# Designing a minibinder against a Rhodocyclus STAS/SEC14 domain-containing protein

Target, a STAS/SEC14 domain-containing protein from Rhodocyclus (possibly one domain of it): MILTDRQPHRVEVTVLGEFELADFKQFETLFDEVLAGDAPVDLYFDLRGMAGFTVDVAWEEVVFSRQHGKDFRRIAVIAEHRWEAWAVWLTKLSAQAELRVFADEEGARGWLAGAL

Starting design, a 93-residue minibinder: SLAKEAAEKIFDLVKNNPKEEVKEKLKKVIKNLKEIEGFDDEDDLQEAQLFFFLAIQYIVENPDGDDETKEDFKKQLEGFSEKTLKKIIKALQ

Here is the predicted structure of the unmutated complex.
């Protein structure tokens, strides 16, 4: 299950429990709406409540990243230490975006609000 | 090495199956992995999930059989615990 919030040029997602295909499709719909307004788009993912993700989501995430490689500016991920290797690997999926991992929302929001 | 063996099983899965079947076979592998006795630690489960994310990226990004991608995948697996790699190899059988 996810909670979403639309901001100008930013999509905010909080994952609660399993991240499932229906959740990813909900995110994609919101991302497409924000991207249609103006590119590039910032992403905010709070993964602290994530228990795991399905194979369908992992597959679609890789496909999505290849489709939108130039559409991102900054990707902030809030995650626990055990997800750090995975978050670093996600950086390789978006060649033109900056991706950073944060311990809390204050750091993530401060970075996304800042200039390049 | 266990990392090499795990990688080779993923290479074989990709080589021996139509692309549209690979995803469903990975779902079966993950289901089998959850049923292996002693695989109930949250950190072990998250490490296993990372393995399958890396495997999926290799599968999606390697349509041309790029040797560089294969080598990078093997190197990524060298950081995984032997406990997790043994369980993954068992589930891939």
């Amino acid at each position: 299950m996810i909670l979403t919030d639309r901001q100008p040029h930013r999509v905010e997602v909080t994952v609660l429990g399993e991240f499932e295909l229906a959740d990813f499709k909900q995110f994609e719909t919101l991302f497409d709406e924000v991207l249609a307004g103006d590119a590039p788009v910032d992403l905010y993912f709070d993964l602290r409540g994530m228990a795991g993700f399905t194979v369908d989501v992992a597959w679609e995430e890789v496909v999505f990243s290849r489709q939108h490689g130039k559409d991102f500016r900054r990707i902030a991920v809030i995650a626990e230490h055990r997800w750090e290797a995975w978050a670093v690997w996600l950086t390789k999926l978006s060649a033109q975006a900056e991706l950073r991992v944060f311990a809390d929302e204050e750091g993530a929001r401060g970075w996304l609000a800042g200039a390049l | 090495s266990l990392a090499k063996e795990a990688a080779e099983k993923i290479f074989d899965l990709v080589k021996n199956n139509p692309k549209e079947e690979v995803k469903e076979k990975l779902k079966k592998v993950i289901k089998n992995l959850k049923e292996i006795e002693g695989f109930d630690d949250e950190d072990d489960l998250q490490e296993a999930q990372l393995f399958f994310f890396l495997a999926i990226q290799y599968i999606v990004e390697n349509p041309d059989g790029d040797d560089e991608t294969k080598e990078d995948f093997k190197k990524q697996l060298e950081g995984f615990s032997e406990k997790t790699l043994k369980k993954i190899i068992k589930a891939l059988q």

The target site combined a largely hydrophobic surface, including Val55, Trp59, Trp83, Trp86 and Trp89, with charged residues such as Asp56, Arg66 and Arg82. The starting binder met it with its second and third helices. Changes were tried one at a time, each on the running best. All structures and outcomes here were computed, and none was confirmed by experiment.

## I56W

With I56W, predicted affinity for the target fell sharply. The binder's Ile56, in helix 3, had rested against target Ala58 and Trp59. With tryptophan there, no reliable bound arrangement emerged, which suggested that the large ring could not fit the space. Ile56 stayed.

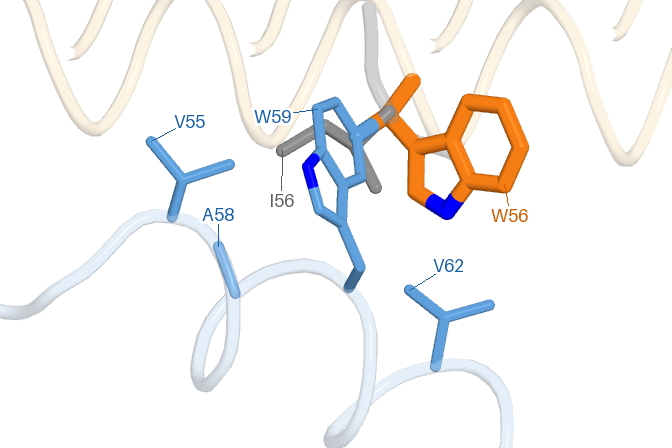
I56W near target Val55, Ala58, Trp59 and Val62, with the old side chain gray, the new one orange and the target's residues blue. Each close-up shows one of several predicted models, with close polar atoms joined by dashes; only those that persist from model to model count as bonds in the text.

## I30F

Taking on I30F was expected to enhance the binder's engagement with the target. In helix 2, both isoleucine and phenylalanine lay against target Val55, but the broader ring may have covered it better. Binder Lys23 also gained a salt bridge to target Glu60, and binder Gln49 reached target Gly52. This design became the running best.

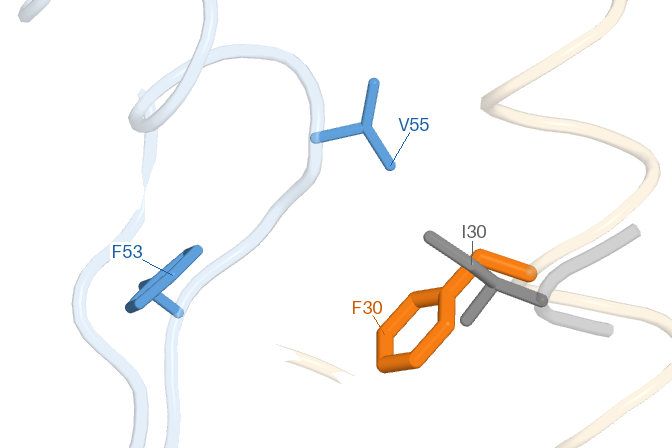
I30F beside target Phe53 and Val55.

## K23I

The K23I variant was predicted to associate far less readily than the running best. Binder Lys23, in helix 2, had lain against target Trp59 and formed salt bridges with Asp56 and Glu60. Isoleucine gave no dependable model of the complex. Lysine offers a long hydrocarbon stem and a positive tip, and this aromatic, acidic patch probably suited both. Lys23 was kept.

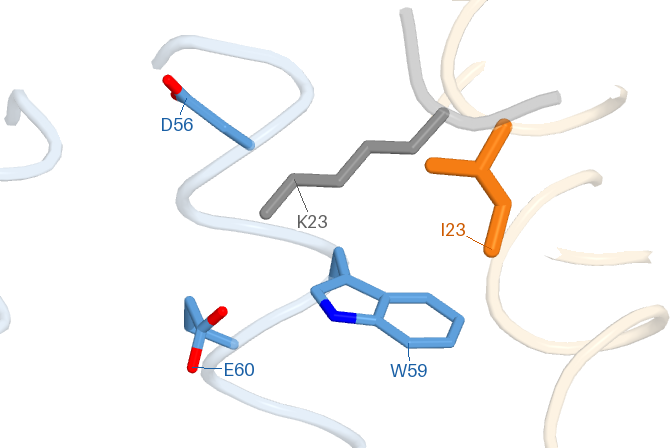
K23I with target Asp56, Trp59 and Glu60.

## E42Y

E42Y left predicted affinity about where it was. Binder Glu42, in helix 3, had formed a salt bridge with target Arg82. Tyrosine instead leaned on target Arg82 and Ala51 and hydrogen-bonded to the Ala51 backbone. The new contacts seemed to offset the lost charge pair, and the change was not adopted.

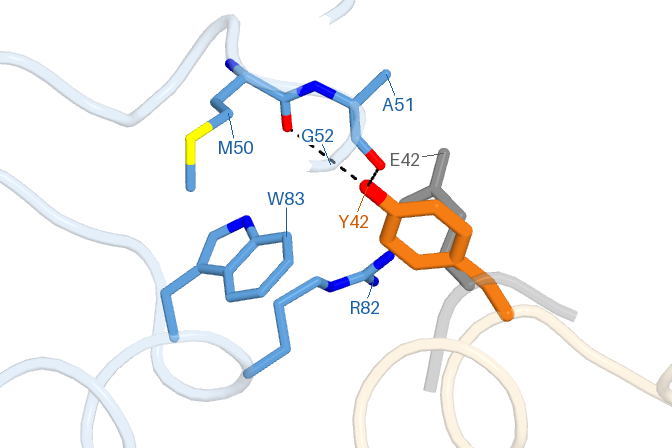
E42Y near target Ala51, Gly52, Arg82 and Trp83.

## Q49F

Engagement was likely to be preserved with Q49F. Binder Gln49, in helix 3, had touched target Gly52 and Phe53 and hydrogen-bonded to the backbone of the latter. Phenylalanine kept the packing on target Phe53 and reached Trp83, but gave up Gly52 and the hydrogen bond. This looked like an even trade, and the running best stood.

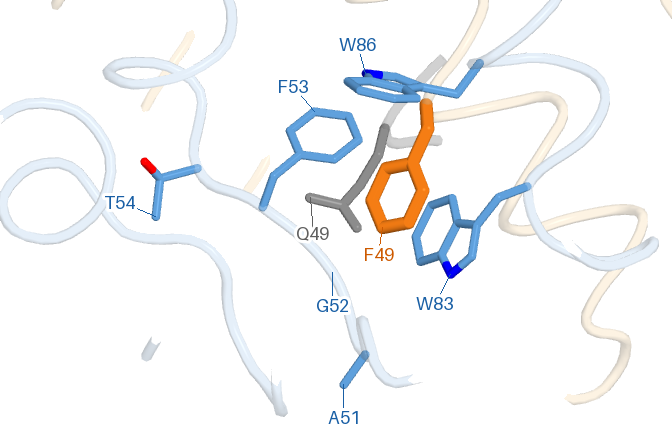
Q49F among target Gly52, Phe53, Trp83 and Trp86.

## Q49H

The Q49H variant was modelled as associating far more readily than the running best. Histidine retained glutamine's contacts with target Gly52 and Phe53, including the backbone hydrogen bond, and added Trp83. A small ring with polar nitrogens could apparently do both jobs.

Elsewhere, binder Leu26 reached target Val55 and binder Lys34 hydrogen-bonded to the target's Phe53 backbone, although binder Glu42 lost its salt bridge. Q49H joined I30F in the running best.

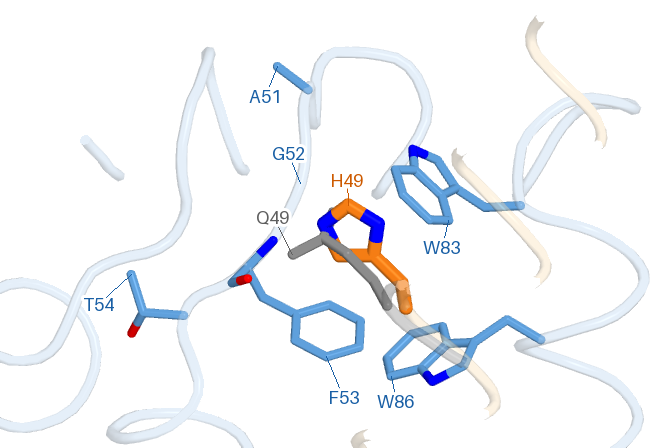
Q49H among target Gly52, Phe53, Trp83 and Trp86.

## E42K

Predicted affinity worsened with E42K. By now, binder Glu42 only grazed target His81 and Arg82. Lysine lay against Arg82, bringing like charges together, and binder Leu45 lost contact with target Trp83. Repulsion was the likely cost, showing how even a lightly engaged position can do harm. Glu42 remained.

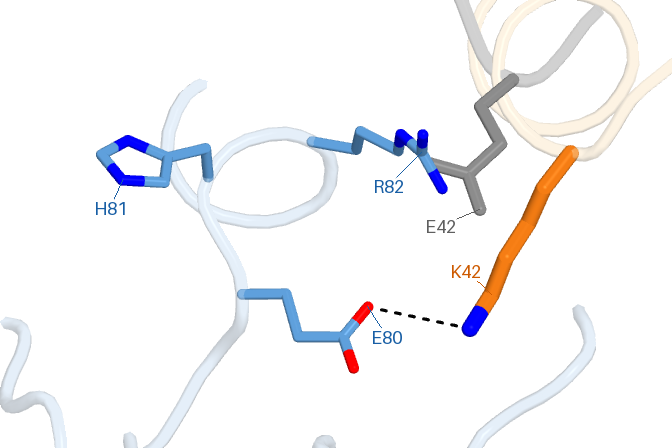
E42K near target Glu80, His81 and Arg82.

## F52L

F52L was expected to impair engagement. Binder Phe52, in helix 3, had hardly reached target Val55, whereas leucine packed against target Phe53, Val55 and Ala58. However, binder Lys19 lost target Trp59, binder Lys23 lost its bridge to target Glu60, and binder Leu26 left Val55. The phenylalanine may have been supporting these residues from within the binder, and it was retained.

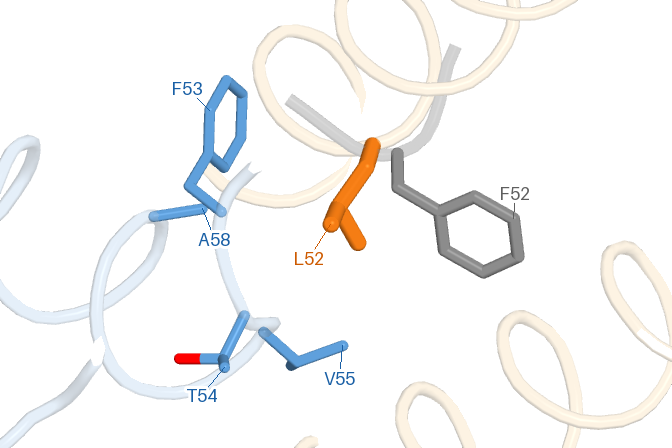
F52L beside target Phe53, Thr54, Val55 and Ala58.

## P63I

The P63I variant was predicted to associate much less readily than the running best. Neither proline nor isoleucine made a lasting target contact from this binder loop after helix 3. Some contacts appeared elsewhere, while those of binder Leu26 with target Val55 and binder Lys34 with the target backbone vanished. Direct contacts did not explain so large a drop, though proline may have held the loop's shape. Pro63 stayed.

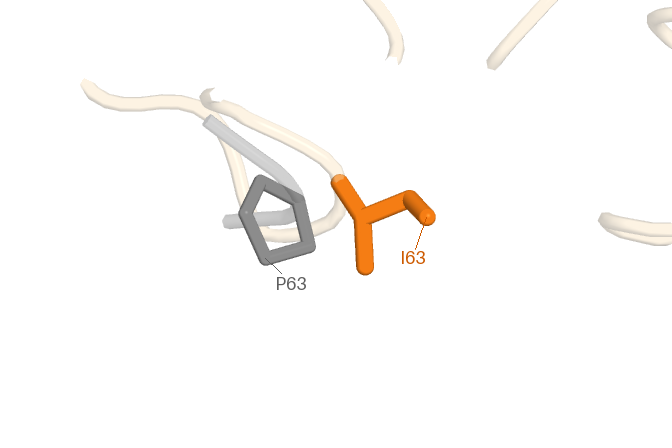
P63I, with no target residue close enough to be drawn.

## K34E

With K34E, computed affinity declined. Binder Lys34, in helix 2, had formed a salt bridge with target Glu18 and a hydrogen bond to the target's Phe53 backbone. Glutamate held no stable contact, and binder Leu26 and Ile56 both left target Val55. An acidic side chain can neither pair with Glu18 nor donate to a backbone carbonyl, which probably accounted for the loss. Lys34 was kept.

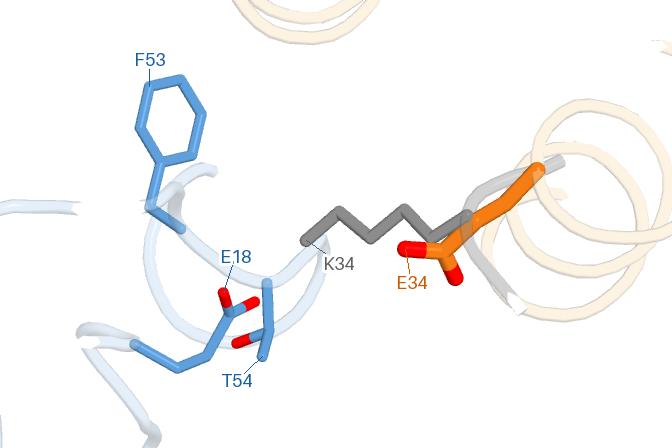
K34E with target Glu18, Phe53 and Thr54.

## Q46A

Taking on Q46A was predicted to enhance engagement. Binder Gln46, in helix 3, had packed against target Arg82 and Trp83 and hydrogen-bonded to the Arg82 backbone. Alanine kept both packing partners without the hydrogen bond.

Salt bridges formed from binder Glu42 to target Arg82 and from binder Glu61 to target Arg66, and binder Phe53 regained target Trp86. The smaller side chain may have let the helix settle more favorably. Q46A was carried forward with I30F and Q49H.

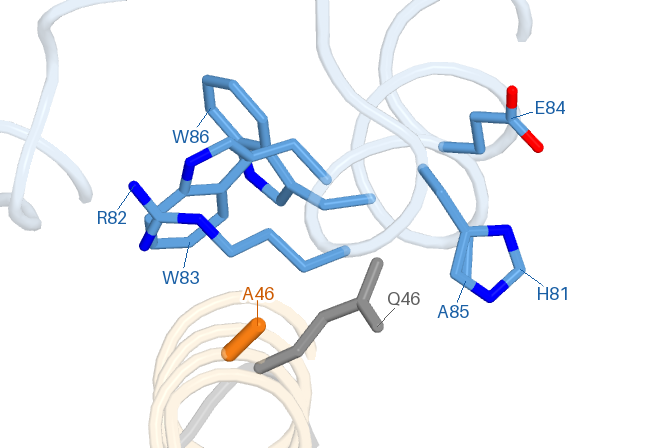
Q46A near target Arg82, Trp83, Ala85 and Trp86.

## Q57E

The Q57E variant was expected to associate about as readily as the running best. Glutamine and glutamate both touched target Leu93 from helix 3. Binder Val60 gained a backbone hydrogen bond to target Arg66, while binder Lys23 lost its bridge to target Asp56. The added charge seemed to be tolerated, but it was not adopted.

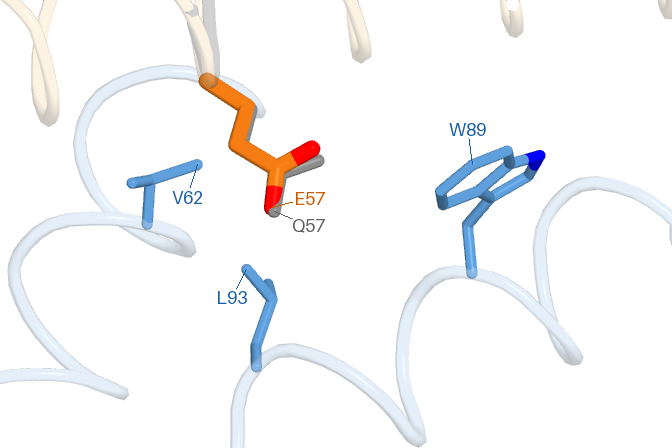
Q57E beside target Val62, Trp89 and Leu93.

## Q57M

Predicted affinity held roughly steady with Q57M. Methionine kept glutamine's contact with target Leu93 and added Trp89, but the bridges from binder Lys23 to target Asp56 and binder Glu61 to target Arg66 disappeared. With polar, acidic and hydrophobic residues faring alike, this position appeared permissive. Gln57 remained.

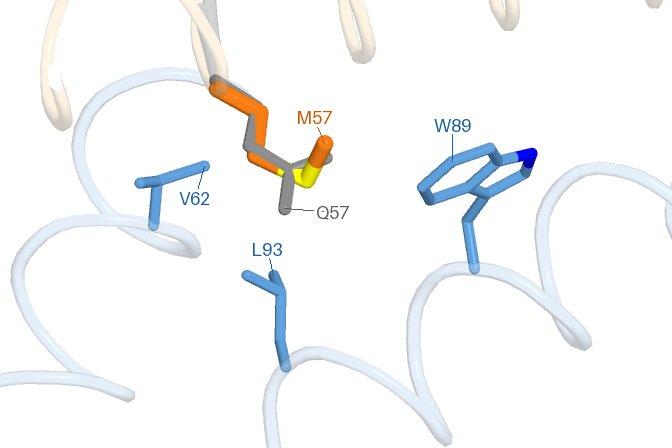
Q57M beside target Val62, Trp89 and Leu93.

## V60K

Engagement was likely to be impaired by V60K. Lysine touched target Trp59 and Val62, just as valine had from helix 3. Its binder neighbors suffered, however: Ile56 lost target Val55, Ile59 lost target Trp59, and Glu61 no longer packed on target Arg66. A long, charged side chain probably sat poorly on this hydrophobic patch. Val60 stayed.

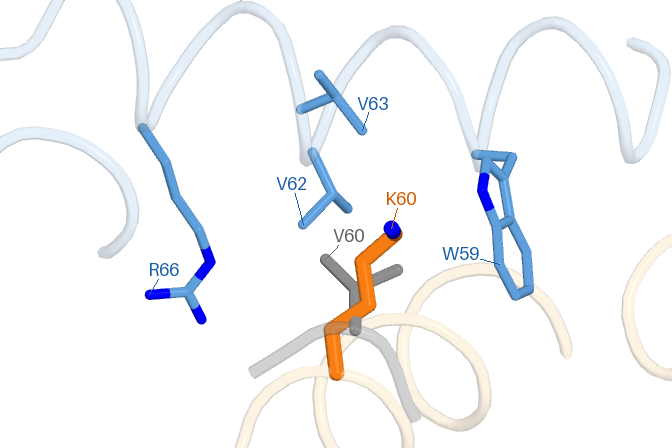
V60K among target Trp59, Val62, Val63 and Arg66.

## H49W

The H49W variant was modelled as associating far less readily than the running best. Tryptophan touched target Gly52, Phe53 and Trp83, as histidine had, but lacked the backbone hydrogen bond. Binder Lys34 also lost its bond to that backbone, and binder Leu26 left target Val55. Since phenylalanine had earlier matched glutamine without the bond, tryptophan's bulk may have added to the penalty. His49 was retained.

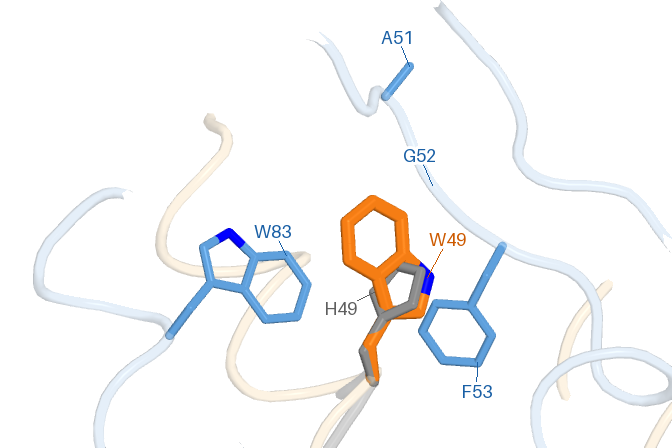
H49W with target Ala51, Gly52, Phe53 and Trp83.

## E42Y with His49 and Ala46 in place

This time, E42Y lowered predicted affinity. Binder Glu42 had been packed against target Arg82 in a salt bridge, and tyrosine found no consistent partner. Binder Lys34 also lost target Glu18 and Phe53. The contacts with target Ala51 that seemed to compensate earlier were absent, suggesting that the change's effect depended on its surroundings. Glu42 was kept.

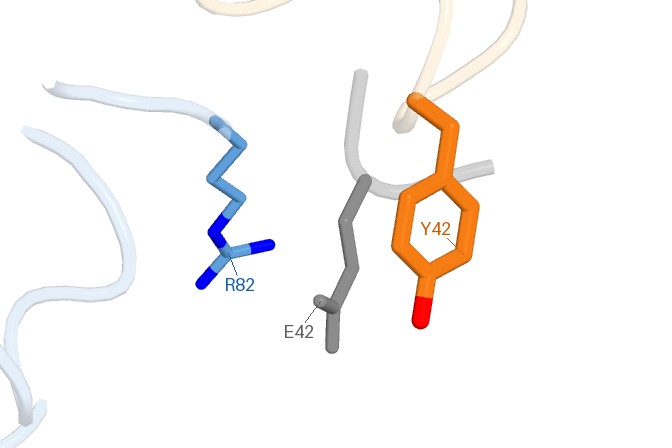
E42Y near target Arg82.

## The resulting design

The best design overall carried I30F, Q46A and Q49H. Its interface was modelled with confidence, and its predicted binding was far better than that of the starting design.

Final sequence: SLAKEAAEKIFDLVKNNPKEEVKEKLKKVFKNLKEIEGFDDEDDLAEAHLFFFLAIQYIVENPDGDDETKEDFKKQLEGFSEKTLKKIIKALQ

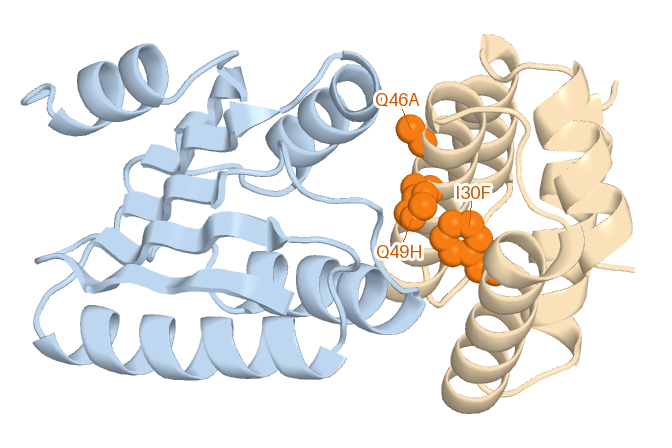
The whole final complex, with the target pale blue, the binder pale orange and the side chains that differ from the start as orange spheres.

## What this target wants from a binder

The predictions favored a hydrophobic center on helix 3. Binder Phe53, never varied, reached target Phe53, Ala58, Val62, Trp86, Trp89, Leu90 and Leu93, with binder Leu50 and Leu54 alongside on Trp89. Compact nonpolar residues suited binder positions 56 and 60 against target Trp59, and phenylalanine at binder position 30 suited target Val55.

Binder position 49 did best with histidine, a small ring able to pack on target Trp83 and hydrogen-bond to the target's Phe53 backbone. Alanine was preferred to glutamine at binder position 46, while position 57 accepted varied chemistry.

Around this center, the predictions favored complementary charges: binder Lys23 facing target Asp56 and Glu60, binder Lys34 facing target Glu18, and binder Glu42 facing target Arg82. They disfavored tryptophan at binder positions 49 and 56, lysine at 60, isoleucine at 23, and charge reversal at 34 or 42. They also favored keeping binder Phe52 and Pro63, although both made little or no contact with the target.